The target was the ferrous iron transporter FeoA-like domain-containing protein.

Target sequence: MVAALVDVPANEWIELIDVPDDESRARLLRLGLLDGRVKCHRRIRNGPVVVRRRGTEVALGRPLAREVTVERAGRHGEQR

Starting nanobody, numbered sequentially along the chain: QVQLVETGGGLVQPGGSLRLSCTASGFPINNYYMNWVRQAPGKGLEWLSGIRSNSNKKYYADSVKGRFTISRDNAKNTLYLQMNSLQPDDTAVYFCARMPADYYEIMIVYWGQGTQVTVSS

Structure prediction before any mutation:
């Protein structure tokens, strides 16, 4: 299912598929968040969206998270 | 290594005040947005306040605006939250965090361990 990052529930695995601008895309690429699944780790009411990959937590402000498109991963995206 | 340590929590009566402190090590707090976040028992995380790196812009969630004041002392590398007019609904673990507050910023998040605030009559 395709959704805006800001709308993904906590603890779901996702893949980022569209990013609104080149600067944000470059930062996400350097952080390794564009090549495979990441976990939508925390939802903070009135705060940023936090994703996690390889033990590192990365926050995206809500305006950016509203413009980032993700695909929610199925069984392949989950870690048990 | 980056570390954030919160202090100043405790038990207070409704209407009372507390001042929370958060001492940072491993980075200068004046270079980053610094934030307070809380988690009430059985509830999710709630962002409360942030202070911009240029030290003059402060932001508050509607739930605490007018009652809470964020500030920092760059020389002590310490972030503060002055909490006034506390009510039972303010009971929570309070965290200080380095993270964006509603901007197009992308950054690695660091959290403190949290300090318990309990407001009870």
């Amino acid at each position: 299912m395709v959704a805006a990052l800001v709308d993904v529930p906590a603890n779901e695995w996702i893949e980022l598929i569209d990013v609104p601008d080149d600067e944000s895309r470059a930062r996400l690429l350097r952080l390794g968040l564009l090549d495979g699944r990441v976990k939508c780790h925390r939802r903070i009411r009135n705060g940023p969206v936090v994703v996690r990959r390889r033990g590192t937590e990365v926050a995206l402000g809500r305006p950016l998270a509203r413009e980032v498109t993700v695909e929610r991963a199925g069984r392949h995206g989950e870690q048990r | 290594q980056v570390q954030l340590v919160e202090t100043g929590g405790g038990l207070v009566q409704p209407g009372g005040s507390l001042r929370l402190s958060c001492t940072a090590s491993g980075f200068p707090i004046n270079n980053y947005y610094m934030n307070w976040v809380r988690q009430a028992p059985g509830k999710g995380l709630e962002w409360l306040s942030g202070i911009r790196s240029n030290s003059n812009k402060k932001y508050y969630a509607d739930s605490v605006k007018g009652r809470f004041t964020i500030s920092r002392d760059n020389a002590k590398n310490t972030l503060y939250l002055q909490m006034n007019s506390l009510q039972p609904d303010d009971t929570a673990v309070y965290f200080c965090a380095r993270m964006p507050a509603d901007y197009y910023e992308i950054m690695i998040v660091y959290w403190g361990q949290g300090t318990q605030v309990t407001v009870s009559s």

All structures and binding outcomes here were predicted by computation rather than measured.

The first mutant changed the nanobody's aspartate 102 to serine and valine 109 to tyrosine, both in the CDR3 loop. Asp102 had grazed target Arg62 and Pro63, while Val109 lay against target Ala59 and formed a backbone hydrogen bond with Glu57. The mutant was predicted to bind worse, so the starting design remained the running best. No reliable pose emerged, but tyrosine may have been too bulky beside the target strand.

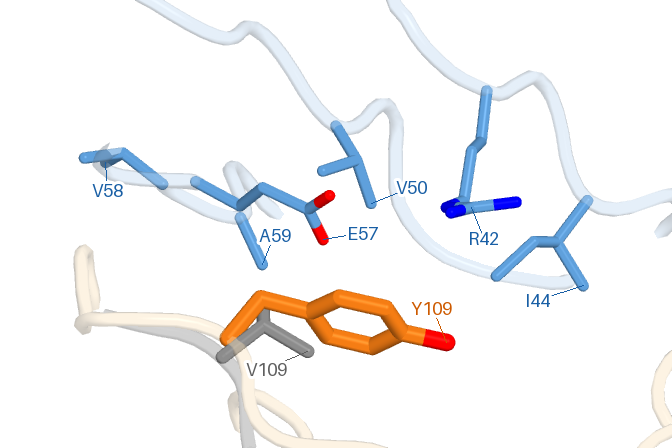
Valine 109 to tyrosine, with the old side chain gray, the new one orange and target residues, including Val50, Glu57 and Ala59, blue. Each close-up shows one of several predicted models, with close polar atoms joined by dashes; the text counts only contacts that most of the models share.

The second mutant changed aspartate 102 to glutamate and tyrosine 104 to glutamate. Tyr104, also in CDR3, had rested on Pro63, Leu64 and Glu67 of a target helix, hydrogen bonding to Glu67. Predicted binding was about the same, and neither mutation was kept. Glu102 only brushed target Gly61 and Pro63, and Glu104 only Gly61, suggesting that the tyrosine's contacts were dispensable.

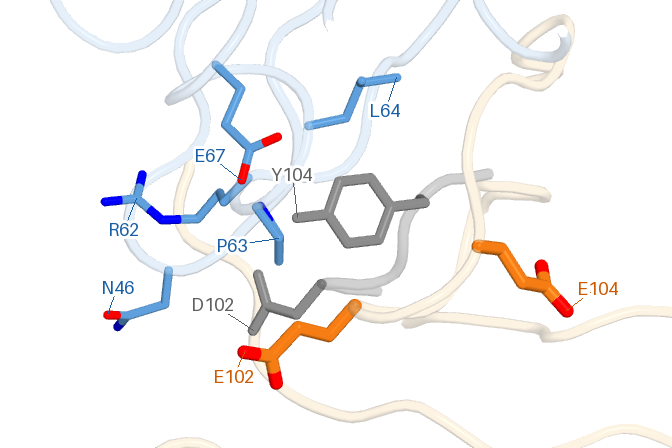
Tyrosine 104 to glutamate and aspartate 102 to glutamate, with target Arg62, Pro63, Leu64 and Glu67.

Aspartate 102 to glycine was next paired with isoleucine 106 to valine. In CDR3, Ile106 had contacted the target's helical residues Ser24, Arg27, Leu28 and Leu64. The pair was predicted to bind much like the running best and was set aside. Gly102 still grazed target Arg62 and Pro63, Val106 met Arg27, Leu28 and Leu60, and Val109 gained contact with Val58. A smaller branched side chain apparently sufficed at 106.

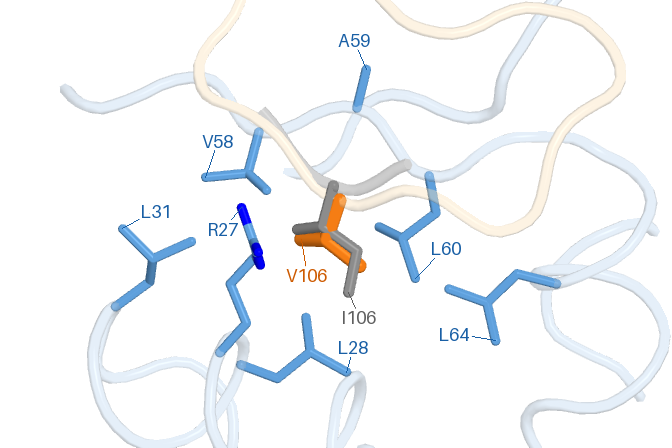
Isoleucine 106 to valine, with target Arg27, Leu28, Leu31, Leu60 and Leu64.

Another mutant combined proline 100 to glutamate with isoleucine 106 to tyrosine. The CDR3 proline had sat against target Pro48 and Ala59, and the isoleucine against the helices. This design was predicted to bind far worse and could not be placed reliably. A charge beside nonpolar residues, a large ring at 106, or both may have been responsible.

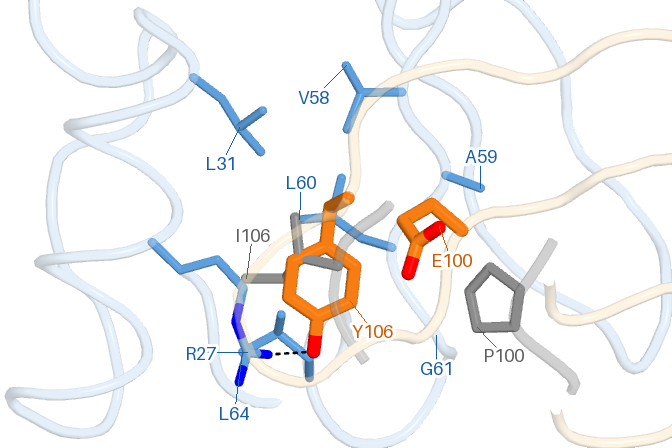
Isoleucine 106 to tyrosine and proline 100 to glutamate, with target Arg27, Leu31, Ala59 and Leu60.

Valine 109 to lysine altered only the residue that lay along target Glu57 and Ala59. Far worse binding was predicted, with no dependable pose. Valine's branched shape favors an extended backbone, so a long, charged lysine probably suited the pairing with the target strand less well.

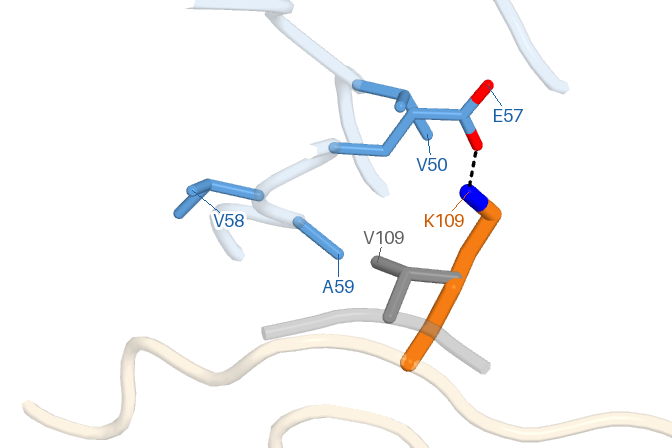
Valine 109 to lysine, with target Val50, Glu57, Val58 and Ala59.

Methionine 99 to aspartate came together with tyrosine 104 to valine. Met99, in CDR3, had leaned on target loop residues Ile44 and Pro48, and Tyr104 on the helix bearing Leu64. The mutant was predicted to bind far worse, and its placement was uncertain. Since the tyrosine had been replaced before at little cost, a charge against the nonpolar loop residues was the likelier cause, though it was not tested alone.

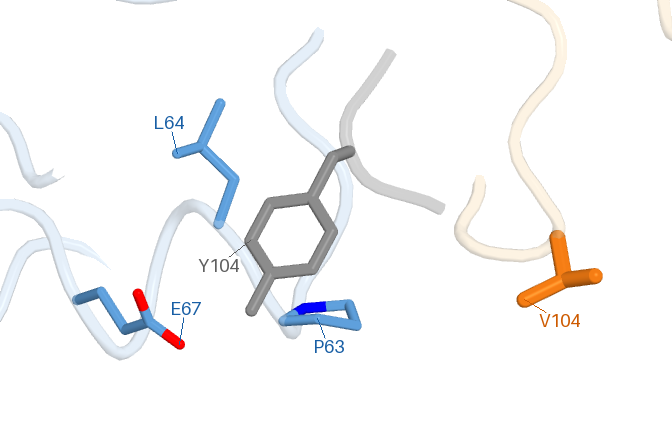
Tyrosine 104 to valine, with the mutant laid onto the earlier design's pose beside target Pro63, Leu64 and Glu67.

The next mutations were methionine 99 to isoleucine and valine 109 to tyrosine. The methionine had touched target Ile44 and Pro48, and the valine Glu57 and Ala59. The prediction was for far worse binding, and no trustworthy contacts could be read. The loss exceeded that of the earlier Tyr109 mutant, hinting that branched isoleucine fitted poorly at 99, although the two also differed at 102.

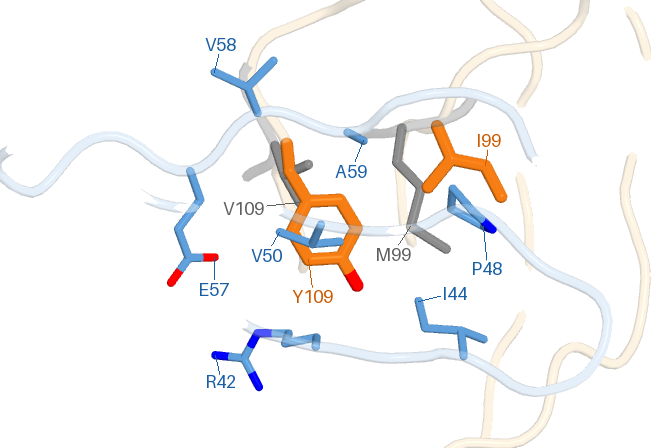
Valine 109 to tyrosine and methionine 99 to isoleucine, with target Ile44, Pro48, Val50, Glu57 and Ala59.

Proline 100 to serine replaced the ring that met target Pro48 and Ala59. Predicted binding hardly moved, and proline was retained. Ser100 held no consistent contact with the target, which implied that the proline's packing contributed little.

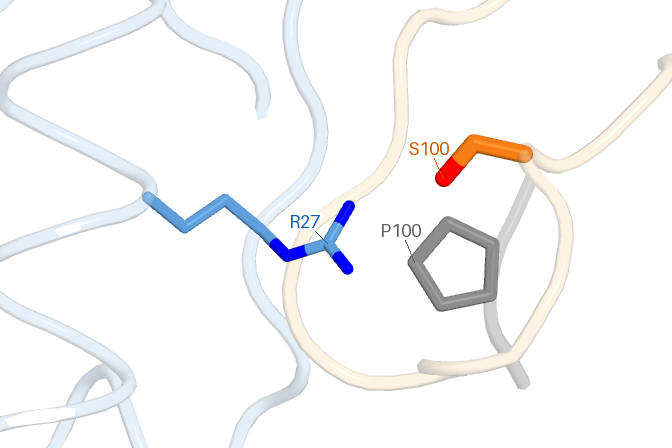
Proline 100 to serine, with the old binder laid onto the new pose and target Arg27 drawn.

Isoleucine 106 to tyrosine was then made alone, at the residue facing target Ser24, Arg27, Leu28 and Leu64. It was predicted to bind worse and gave no reliable pose. As valine had been tolerated, the site probably accepted compact aliphatic groups but lacked room for an aromatic ring. The larger loss in the earlier double mutant suggested that Glu100 had added its own penalty.

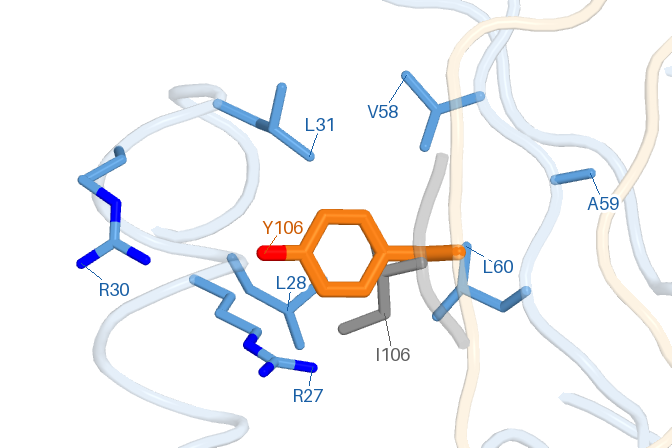
Isoleucine 106 to tyrosine, with target Arg27, Leu28, Arg30, Leu31 and Leu60.

Aspartate 102 to glutamate was combined with valine 109 to asparagine. The aspartate had skimmed target Arg62 and Pro63, and the valine had lain along the target strand. Binding was predicted to be far worse, and the complex was poorly defined. Glu102 had appeared earlier without evident harm, so suspicion fell on asparagine, which is near valine in size but polar and less inclined to form strands.

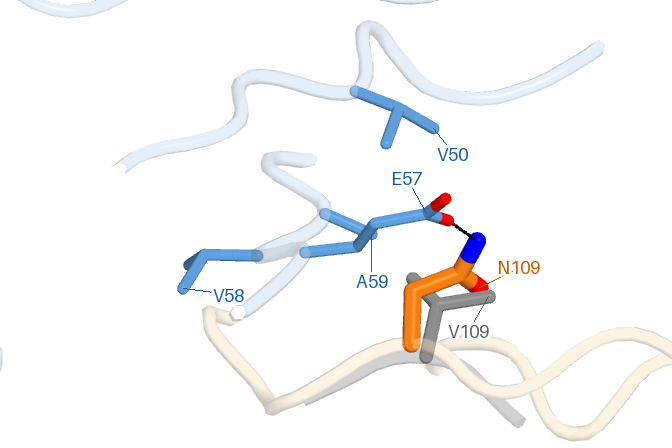
Valine 109 to asparagine, with target Val50, Glu57, Val58 and Ala59.

Tyrosine 104 to arginine, still on the starting design, replaced the ring that contacted target Pro63, Leu64 and Glu67. This mutant was predicted to bind better and became the running best. Arg104 formed a salt bridge with Asp21 in a target loop. The gain plausibly came from a long, positive side chain reaching an acidic partner, which glutamate at this position could not have paired with.

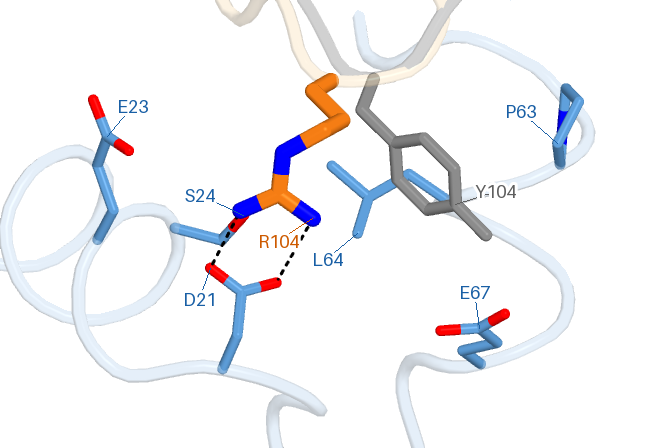
Tyrosine 104 to arginine, with target Asp21, Pro63, Leu64 and Glu67.

With Arg104 carried forward, the next mutant changed tyrosine 103 to aspartate and isoleucine 106 to valine. Tyr103, in CDR3, had lain on target Pro63 and Leu64, and Ile106 on Ser24, Arg27, Leu28, Leu60 and Leu64. The pair was predicted to bind far better and took over as the running best. Asp103 only skimmed target Gly61 through Leu64, while Val106 settled against Arg27, Leu31 and Leu60. Nanobody Glu105 gained a salt bridge with target Arg27, and Val109 reached target Val50. The smaller side chains may have let CDR3 seat more closely. Val106 had given no gain alongside Gly102, but Asp103 was never tested alone, so neither could take sole credit.

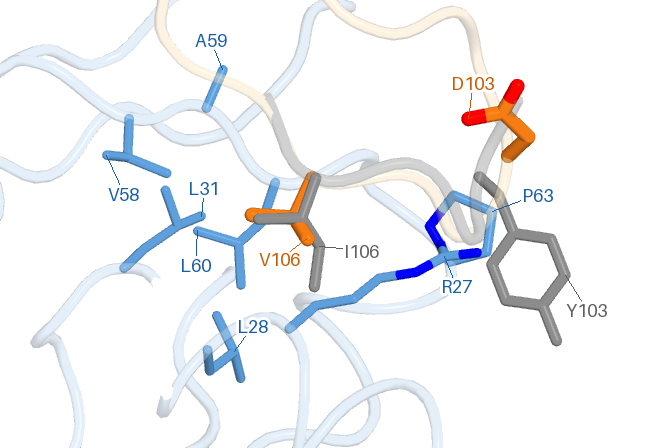
Isoleucine 106 to valine and tyrosine 103 to aspartate, with target Arg27, Leu31, Leu60 and Pro63.

On that design, isoleucine 108 to lysine changed a CDR3 residue touching target Leu31 and Thr56. Predicted binding stayed about level, and the running best was unchanged. Lys108 kept the Thr56 contact and lost Leu31, so this position was perhaps open enough to leave a charge in solvent.

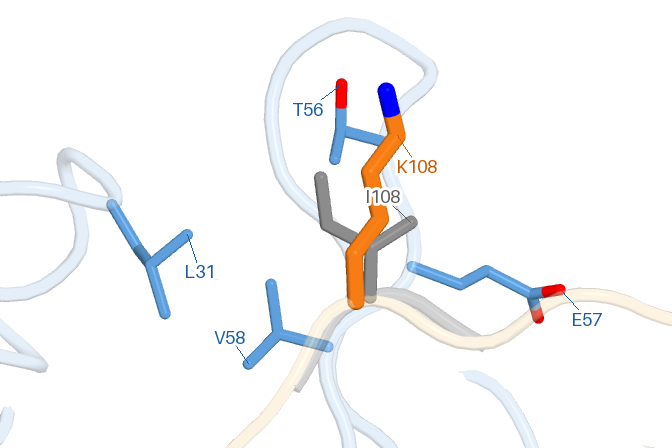
Isoleucine 108 to lysine, with target Leu31, Thr56, Glu57 and Val58.

Methionine 99 to tryptophan enlarged the side chain resting on target Ile44 and Pro48. The mutant was predicted to bind far worse. Trp99 kept both contacts, and nanobody Glu46, Asp103 and Val106 gained packing against target Arg45, Pro63 and Leu28, respectively. However, Pro100 lost target Pro48, Arg104 lost Leu64, and Glu105 lost its salt bridge with Arg27. The rigid ring probably shifted the rest of CDR3.

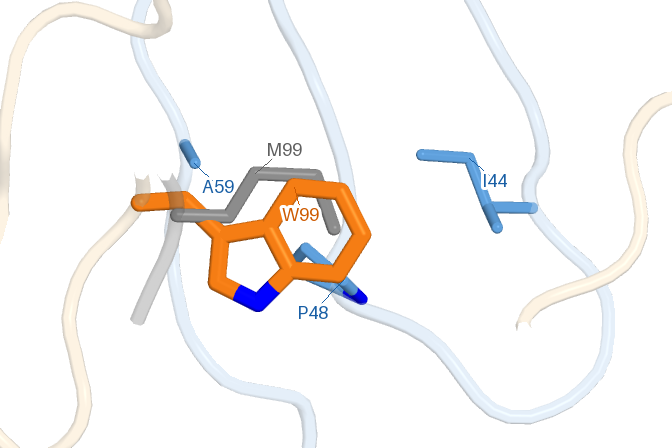
Methionine 99 to tryptophan, with target Ile44, Pro48 and Ala59.

Aspartate 102 to proline was paired with isoleucine 108 to lysine. In the running best, Asp102 formed a salt bridge with target Arg62 and touched Pro63, while Ile108 met Leu31 and Thr56. Little change in binding was predicted, and the pair was not adopted. Pro102 just brushed target Pro63, Lys108 kept Thr56, and Val109 lost Val50. The Arg62 salt bridge therefore seemed unnecessary.

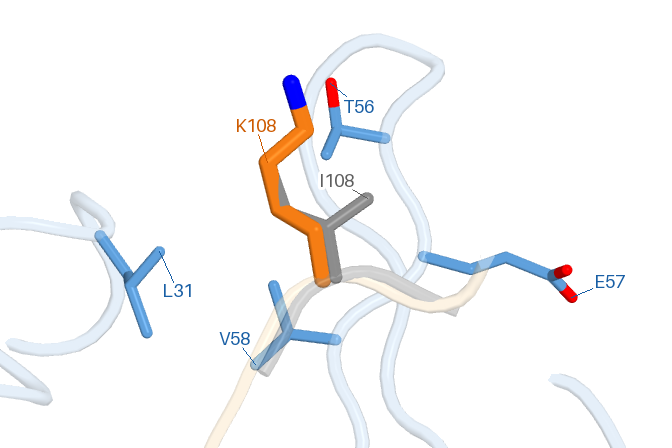
Isoleucine 108 to lysine in the double mutant, with target Leu31, Thr56, Glu57 and Val58.

Arginine 104 to tyrosine restored the original residue. The arginine by then formed salt bridges with target Asp21 and Glu67 and lay against Leu64. The mutant was predicted to bind about as well, and arginine stayed. Tyr104 regained target Pro63 and hydrogen bonded to Glu67 while resting on Leu64, and it made a backbone hydrogen bond to Arg27. Nanobody Glu46 and Val106 also picked up target Arg45 and Leu28, respectively. These contacts may have offset the lost salt bridges, so arginine's advantage seemed to depend on the surrounding loop.

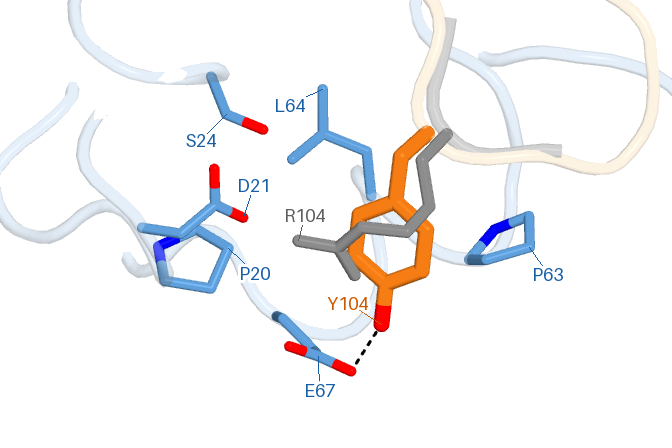
Arginine 104 to tyrosine, with target Asp21, Pro63, Leu64 and Glu67.

The best design overall carried tyrosine 103 to aspartate, tyrosine 104 to arginine and isoleucine 106 to valine. It was predicted to bind far better than the start, with a confidently modelled interface.

Final sequence: QVQLVETGGGLVQPGGSLRLSCTASGFPINNYYMNWVRQAPGKGLEWLSGIRSNSNKKYYADSVKGRFTISRDNAKNTLYLQMNSLQPDDTAVYFCARMPADDREVMIVYWGQGTQVTVSS

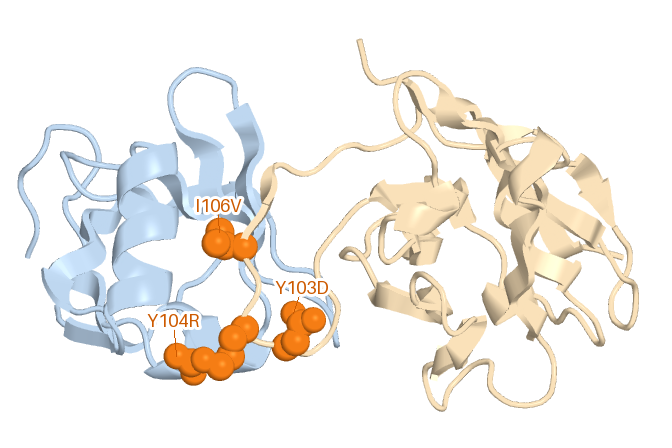
The whole final complex, with the target pale blue, the nanobody pale orange and the side chains that differ from the start as orange spheres.

The predictions favored a CDR3 running along the target strand, with backbone hydrogen bonds from nanobody Glu105, Met107 and Val109 to target Gly61, Ala59 and Glu57, and a salt bridge from Glu105 to target Arg27. Framework Leu45, Trp47 and Trp111 held the target stretch from Arg42 to Asn46. Of these nanobody residues, only Val109 was mutated.

The preferred side chains were flexible, nonpolar methionine at 99, valine at 109 and a compact aliphatic residue at 106, where valine together with Asp103 gave the largest predicted gain. Arginine or tyrosine served at 104 in the final loop, while 102 was permissive, 100 accepted serine and 108 accepted lysine. The predictions argued against tryptophan at 99, tyrosine at 106 and lysine at 109. On evidence from double mutants only, they also disfavored aspartate or isoleucine at 99, glutamate at 100, and tyrosine or asparagine at 109.